Designing an antibody against a Streptomyces RidA family protein

How can a binder cover exposed hydrophobic side chains when charged ones crowd around them? On this RidA family protein from Streptomyces, a largely helical surface mixes both kinds, and burying a charge without a partner costs energy. All structures and outcomes here come from computer prediction, with no binding measured.

Target sequence: MTDAVRKVVTGAPWEEQFGYSRAVRLPNGLVLVSGCTSVEDGAIVDGGPYEQTVNSFNVAFEALKQLGLGPADVVRTRMYITHARDVEEVGRAHKELFDSVRPAASMLIVSGFVDPRLVVEVEVEAYRTNGGAAA

Starting antibody Fv: VH: EVQLVESGGGLVQPGGSLRLSCEASEIDIEDNIMNWVRQAPGKGLEWVSIIYIDDDIYYADSVKGRFTISRDNSKNTMYLQMNSLRAEDTAVYYCAREEGVLRLVFWGQGTLVTVSS VL: QSVLTQPPSVSAAPGQKVTISCSGSSSKILYGKVSWYQQLPGTAPKLLIYDNKKRSSGIPDRFSGSKSGTSATLGITGLQTGDEADYYCGTFDFFKDSWVFGGGTKLTVL

A model of the two together, with the target as the first chain:
């Protein structure tokens, strides 16, 4: 039995204001996670590029968990950074989290984010054939 | 108010079996991530098993191959089938429900399992 | 295996402040979000703090949580004799799909 698209919403104001979900799971098992940053309750969590990268991926993992997936299901990561000097710290965080998974990955230097106080944002794509397929 | 009620504990000999039940009210077990957590007398909390909404299941290494978590959605009840019990399995067993993703908000009262010859 | 480490006991007088630490050796666990649980004698654990610093429903603001790097801290101010309990930190290991708890801290209110 194929389910409709499943969605994760967190209640964050921008989800309602701009019409997006934290994550969506397609019937074929593809999961797309919206950009995640190191923000809790509207405030940036203290820490440098390494800590913000880990925190940002943890936001993505929380969304994956609600959809029945985890880091082992991640097939694609994208890391957007504002400062080239941060490449090594962001890369170190990615290796520590994903060395056992080895997803396709990109790191890109961008001019900025919606909130100018952010130094890193991450995106995650995951794949697992339908959980709960076949009893 | 959400309530979780464990039952099925008791005295059992080593090598024996027990099935614990966790009956939920005010929530549907099938729509929630559920956990078993145990606590040996005078000791700390030890995670035992988790069942996800999609029926993905994981176990602590200390119980793999001996314990089986399951649920019956028509009875709104989660189970822990415990086989090949050992003295170190003696504990109060709690069922606990995650609310959101990273918090164990609702806990049952616990049921005591004693494994002793 | 990585274990969350807590002091085995702490004590303070009524009205004072106490802190309880929680630390471990694995970056996958330590950078995750921490929750704190109170267990009064003879009862089930009760969630106090989640997401490092958010109070669970009904928890008074004299309970607080913080996290800095790989160390988490539970703070209790205005200690009352009813706060005498065991306190546990916990975090979720996304890679093993398992909860990890600290060994617990016994708080004595003298």
């Amino acid at each position: 039995m194929t389910d409709a698209v499943r969605k994760v919403v967190t209640g964050a104001p921008w989800e309602e204001q701009f019409g997006y979900s934290r994550a969506v799971r397609l019937p074929n098992g593809l999961v797309l996670v919206s950009g995640c940053t190191s923000v809790e309750d509207g405030a940036i969590v203290d820490g440098g590029p390494y800590e913000q990268t880990v925190n940002s991926f943890n936001v993505a993992f929380e969304a994956l968990k609600q959809l029945g997936l985890g880091p082992a299901d991640v097939v694609r990561t994208r890391m957007y950074i504002t400062h080239a000097r941060d490449v090594e710290e962001v890369g170190r965080a990615h290796k520590e989290l994903f060395d056992s998974v080895r997803p396709a990955a990109s790191m890109l230097i961008v001019s900025g984010f919606v909130d100018p106080r952010l130094v890193v944002e991450v995106e995650v794509e995951a794949y697992r054939t339908n959980g709960g397929a076949a009893a | 108010e959400v309530q979780l009620v464990e039952s099925g504990g008791g005295l059992v000999q080593p090598g024996g079996s027990l099935r614990l039940s966790c009956e939920a009210s005010e929530i549907d077990i099938e729509d929630n991530i559920m956990n078993w957590v145990r606590q040996a007398p005078g000791k700390g909390l030890e995670w035992v098993s988790i069942i996800y909404i999609d029926d993905d299941i994981y176990y602590a290494d200390s119980v793999k191959g001996r314990f089986t978590i399951s649920r019956d959605n028509s009875k709104n009840t989660m189970y822990l089938q415990m086989n090949s019990l050992r003295a170190e399995d003696t504990a109060v067993y709690y069922c606990a429900r995650e609310e959101g993703v990273l918090r164990l908000v609702f806990w049952g009262q616990g049921t005591l399992v004693t494994v002793s010859s | 295996q990585s274990v969350l480490t807590q002091p085995p006991s702490v004590s303070a007088a009524p009205g004072q402040k106490v802190t309880i630490s929680c630390s471990g050796s694995s970056s996958k666990i330590l950078y995750g979000k921490v929750s704190w649980y109170q267990q009064l004698p003879g009862t089930a654990p009760k969630l106090l703090i989640y997401d490092n610093k958010k109070r669970s429903s009904g928890i008074p603001d004299r309970f607080s949580g913080s996290k800095s790097g790989t160390s988490a801290t539970l703070g209790i101010t205005g200690l009352q004799t009813g706060d005498e309990a065991d306190y546990y930190c916990g975090t979720f290991d996304f890679f093993k799909d398992s909860w990890v708890f600290g060994g617990g801290t016994k708080l004595t209110v003298l």

Numbering runs sequentially along each chain. Antibody residues carry the label VH or VL, and all others belong to the target.

The starting design is the current lead as testing begins. VL F94 and VL F95 cover a patch around target F61 and P71, while VL Y31 rests on Y50 and V54. VH E98 pairs with K65, VL K33 with E62, and VH D54 and VH D56 with nearby arginines.

Is a design with VL S27->Y, VL D51->Y and VL F94->I predicted to bind better than, worse than, or the same as the current lead?

Result: Much worse. In the lead, VL S27 hydrogen bonds to E96, VL D51 grazes E40, and VL F94 lies against F61, E62, K65 and P71. The variant cannot be placed reliably, so its contacts are unknown. Losing the broad aromatic ring is a plausible cause, though no replacement is isolated.

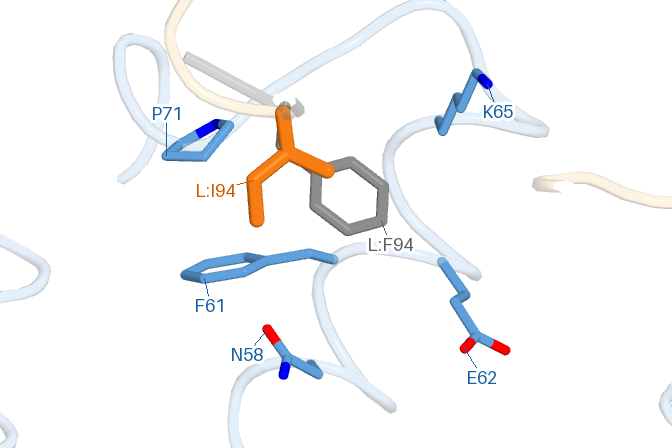
VL F94->I near target F61, E62, K65 and P71, with the old side chain gray, the new one orange and target residues blue. These views use one predicted model apiece and draw its polar contacts as dashes; some don't hold up in repeat predictions, and the text doesn't count them.

What do VH D54->S, VH V101->T and VL K54->Y do to the predicted strength of the complex?

Result: Nothing notable, and the lead stays. VH S54 gives up salt bridges to R6 and R25, and VL Y54 trades a salt bridge with D41 for packing. VH T101 loses valine's contact with K65 but hydrogen bonds to E62. Either those bridges matter little or the gains offset them.

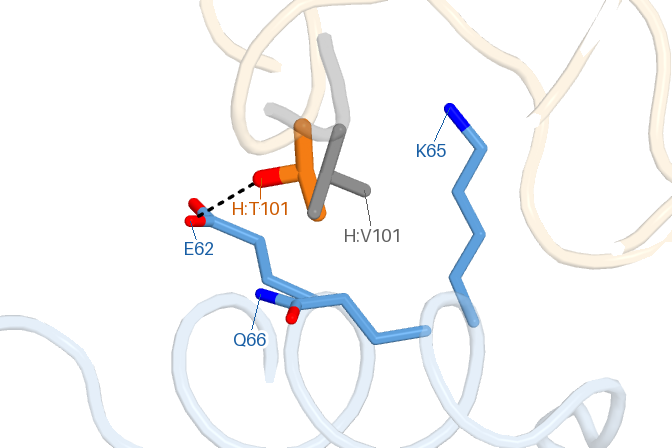
VH V101->T beside target E62, K65 and Q66.

True or false: relative to the current lead, VH L102->I with VL F95->I is predicted to favor binding.

Result: False; it is strongly disfavored. VL F95 spans F61, P71 and L97, whereas isoleucine reaches only L97. VH residue 102 moves from E62 to K65, and the antibody shifts, breaking salt bridges to R25 and R128. These beta-branched side chains may fit poorly despite being hydrophobic.

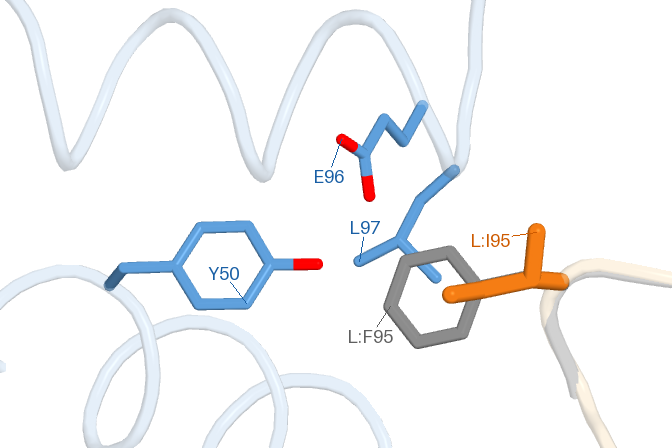
VL F95->I with target Y50, E96 and L97, the old binder laid onto the new pose.

Do VH D54->Y, VH V101->Q and VL F95->L disrupt the modelled association with the target?

Result: Yes, severely. VH Y54 replaces its salt bridges with hydrogen bonds to R25 and R128, and VH Q101 only skims E62 and Q66, where valine packed. As the pose moves, VL L95 leaves the hydrophobic patch for E96. The new hydrogen bonds apparently cannot repay the lost packing.

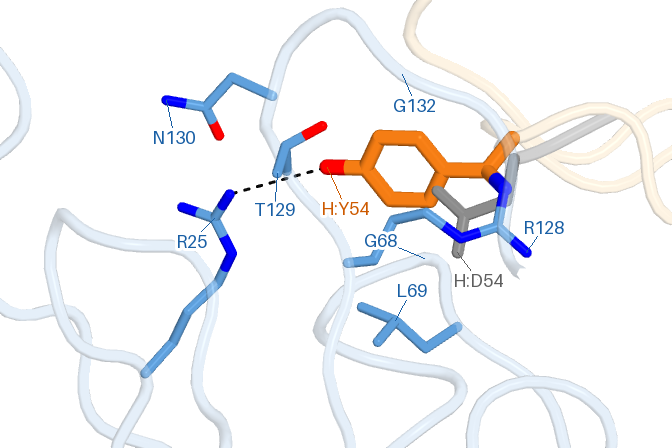
VH D54->Y near target R25, L69, R128 and N130, the old binder laid onto the new pose.

Should VH I57->T, VH E98->D and VH V105->D make predicted binding better, worse or the same?

Result: Far worse. Aspartate is one carbon shorter than glutamate, and VH D98 misses K65, which pairs with VL D97 in a shifted pose. VH positions 57 and 105 have no stable target contact before or after, so any effect there is probably indirect.

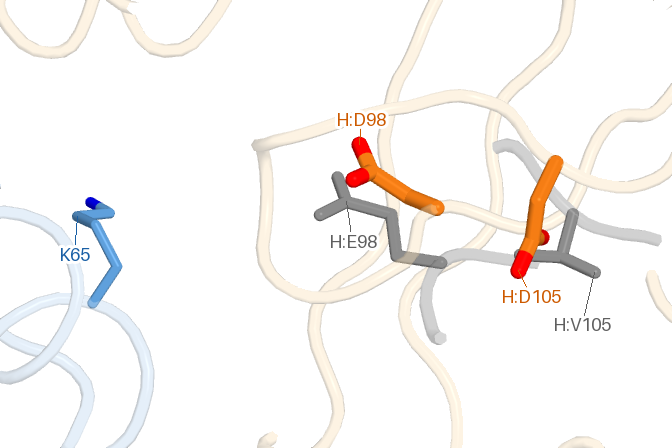
VH E98->D and VH V105->D, shown with target K65.

How do VL S27->R, VL Y31->M and VL G32->E affect the computed strength of the complex?

Result: They weaken it. VL M31 preserves the packing on Y50 and V54 and the backbone hydrogen bond to N58, and VL position 32 still just brushes N58. VL R27 reaches Y50 but loses the hydrogen bond to E96 and approaches R92, where like charges may repel.

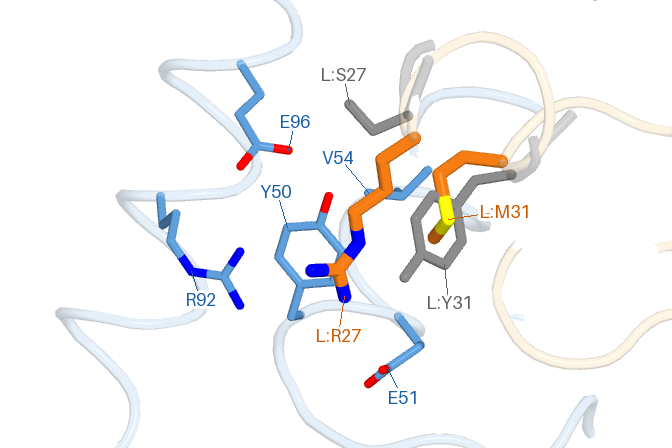
VL Y31->M and VL S27->R among target Y50, V54, R92 and E96.

True or false: VH D54->S, VH L102->F and VL S27->T together are expected to favor binding.

Result: False; they disfavor it heavily. VH S54 again forfeits its salt bridges, VL T27 loses E96, and VH F102 extends from E62 to K65. The antibody moves, pulling VL F95 off F61. Since VH D54->S was tolerated earlier, suspicion falls on the other replacements.

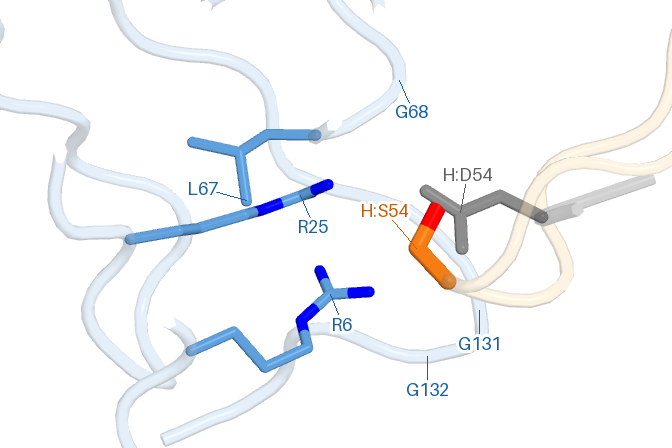
VH D54->S near target R6, R25 and G68.

Are VL Y31->F and VL F92->L predicted to disrupt association?

Result: Yes, badly. No dependable pose emerges. The design removes the hydroxyl from the ring that sat on Y50 and V54, and the VL F92 ring that lay against K65. Either loss could matter, and the contacts cannot separate them.

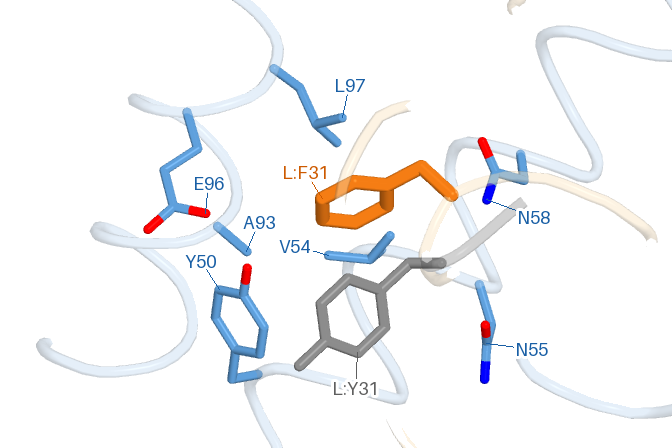
VL Y31->F near target Y50, V54 and N58, the variant laid onto the earlier design's pose.

With VH Y52->F, VL S27->L and VL F92->I, is modelled binding better, worse or unchanged?

Result: Much worse. VH F52 and VL I92 both retain contact with K65, and VH F52 adds G68. VL L27 cannot hydrogen bond to E96 and merely grazes Y50. These modest contact changes do not readily explain so large a drop.

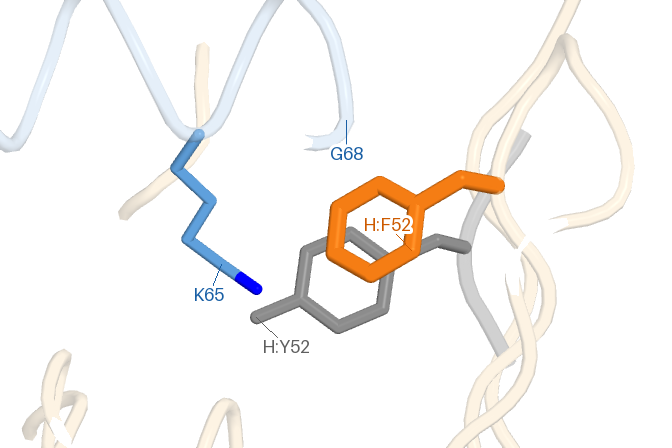
VH Y52->F beside target K65 and G68.

What is the predicted effect of VH I33->Y, VL D51->H and VL N52->L on the strength of the complex?

Result: They weaken it greatly. VH Y33 packs on K65 and hydrogen bonds to its backbone, where isoleucine hardly reached. However, VH Y52 loses K65, and VH D54 swaps R25 for R128. VL H51 loses a faint contact with E40, which VL L52 keeps. The contacts identify no clear culprit.

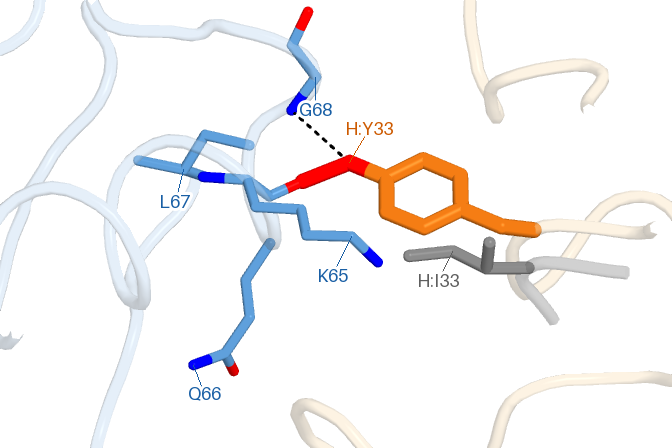
VH I33->Y near target K65, Q66, L67 and G68.

True or false: the model favors VH D54->N, VL N52->S and VL F95->Y over the current lead.

Result: False; predicted binding is about the same, and the lead stays. VH N54 loses its salt bridges and VL S52 its light touch on E40. VL Y95 loses F61 but keeps P71 and hydrogen bonds to the backbone of L97. Retaining a ring may explain why it fares better than isoleucine or leucine.

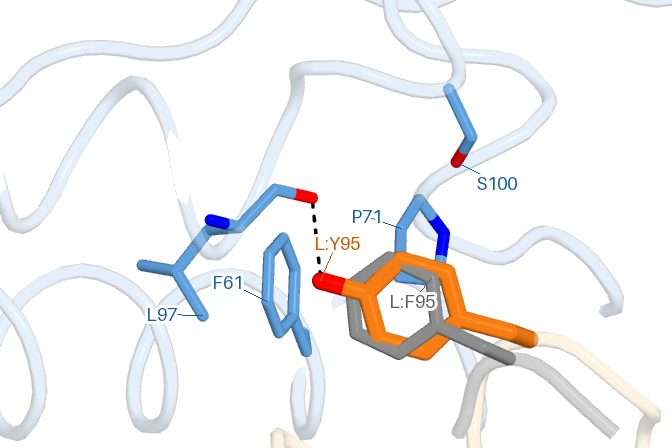
VL F95->Y with target F61, P71, L97 and S100.

Do VL Y31->L and VL F94->V disrupt the computed association?

Result: Yes, sharply. The model settles on no trustworthy arrangement. The rings that covered Y50 and V54 on one side and F61 and P71 on the other both become smaller aliphatic groups, which probably cannot span those surfaces.

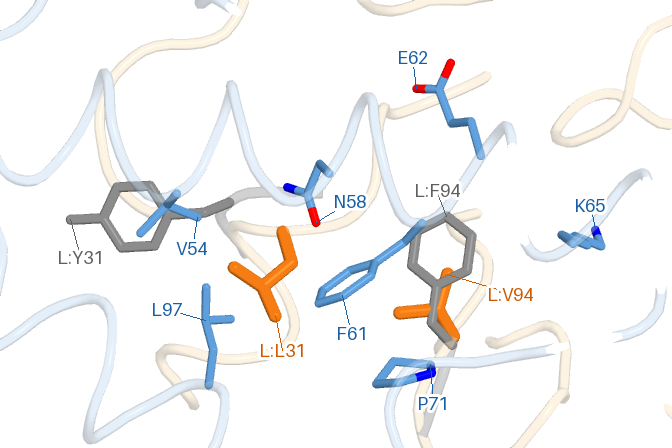
VL Y31->L and VL F94->V near target V54, F61 and P71, the variant laid onto the earlier design's pose.

Is a design carrying VL F94->L and VL F95->N expected to bind better, worse or equally well?

Result: Far worse, again without a reliable pose. Both rings over the F61 and P71 patch are gone, and asparagine is a polar substitute on a greasy surface. Isoleucine, valine and leucine at VL 94 have each accompanied this outcome, suggesting a need for the ring, although none was tested alone.

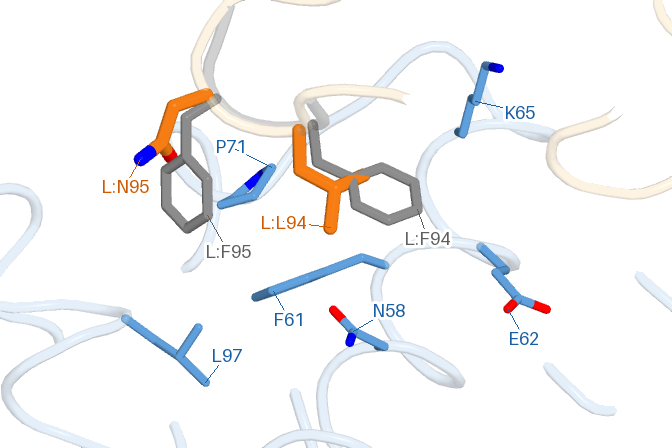
VL F94->L and VL F95->N near target F61, P71 and L97, the variant laid onto the earlier design's pose.

What do VH I53->P and VH D54->E do to the modelled strength of the complex?

Result: They strengthen it, and this design becomes the current lead. VH E54 keeps a salt bridge with R6 and now packs against it, while VH D56 takes over R25. VH P53 brushes R6, where isoleucine made no lasting contact, and VH Y58 gains a hydrogen bond to the backbone of G68. Proline may stiffen CDR-H2 while glutamate adds reach, but the credit cannot be divided.

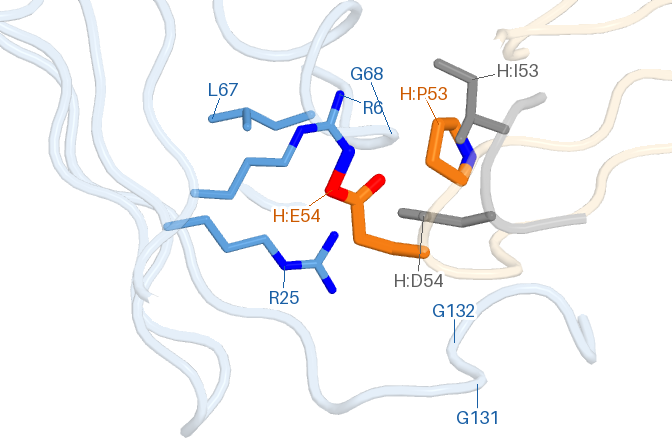
VH D54->E and VH I53->P near target R6, R25 and G68.

True or false: relative to the current lead, VH E54->D, VH I57->T and VH E98->D are predicted to favor binding.

Result: False; they disfavor it strongly, and the lead stands. VH D54 pairs with R128 instead of R6, VH T57 loses a slight contact with A133, and the recent gains at R25 and G68 vanish. This time VH D98 keeps the K65 bridge, so breaking it cannot explain both setbacks involving VH I57->T and VH E98->D. A disturbed CDR-H2 may contribute.

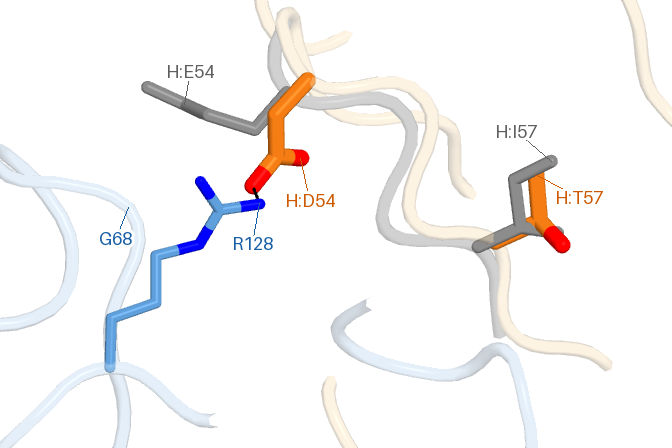
VH E54->D and VH I57->T with target G68 and R128, the old binder laid onto the new pose.

Do VH I33->F, VL G32->V and VL D97->N disrupt the predicted association?

Result: No, association is promoted, and this design becomes the current lead. VH F33 packs against K65, which isoleucine only skimmed. VL V32 still grazes N58, and VL N97 drops faint contacts with L69 and G70. VH E54 gains G68, though VH D56 and VH Y58 lose it. The new ring may help, but tyrosine here belonged to a much poorer design, so the hydroxyl or the accompanying replacements presumably matter.

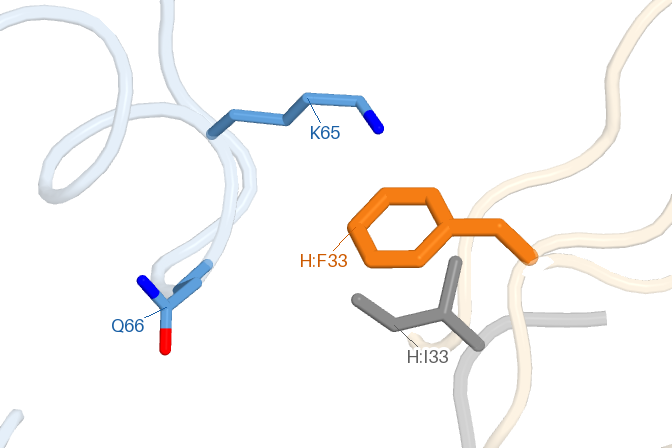
VH I33->F beside target K65 and Q66.

This is the best design overall, with a confidently modelled interface and far better predicted binding than the start. It carries VH I33->F, VH I53->P, VH D54->E, VL G32->V and VL D97->N.

Final sequence: VH: EVQLVESGGGLVQPGGSLRLSCEASEIDIEDNFMNWVRQAPGKGLEWVSIIYPEDDIYYADSVKGRFTISRDNSKNTMYLQMNSLRAEDTAVYYCAREEGVLRLVFWGQGTLVTVSS VL: QSVLTQPPSVSAAPGQKVTISCSGSSSKILYVKVSWYQQLPGTAPKLLIYDNKKRSSGIPDRFSGSKSGTSATLGITGLQTGDEADYYCGTFDFFKNSWVFGGGTKLTVL

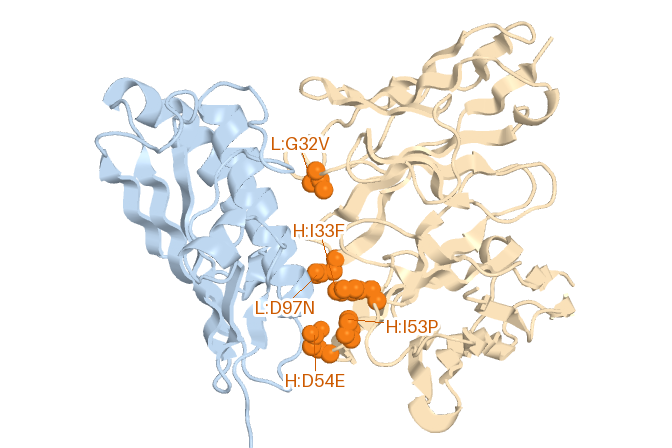
The whole final complex, with the target pale blue, the binder pale orange and side chains that differ from the start as orange spheres.

What does this target want from a binder? Because replacements came in groups, each preference is an inference. The predictions favor aromatic rings at VL 94 and VL 95 over target F61, P71 and L97, with tyrosine tolerated at VL 95. They also favor VL Y31 on Y50 and V54, and a small serine at VL 27 bonding to E96.

Around K65, they favor packing by VH F33, VH Y52 and VL F92, with VH E98 supplying the opposite charge. VH V101, VH L102 and VL K33 attend to E62. Toward R6, the favored pair is VH P53 and VH E54, with VH D56 meeting R128.

The predictions argue against trading the VL rings for aliphatic side chains, placing a positive charge near R92, or combining VH I57->T with VH E98->D. In these models, some outer salt bridges can be exchanged at little cost, while every design that gives up a VL interface ring fares worse.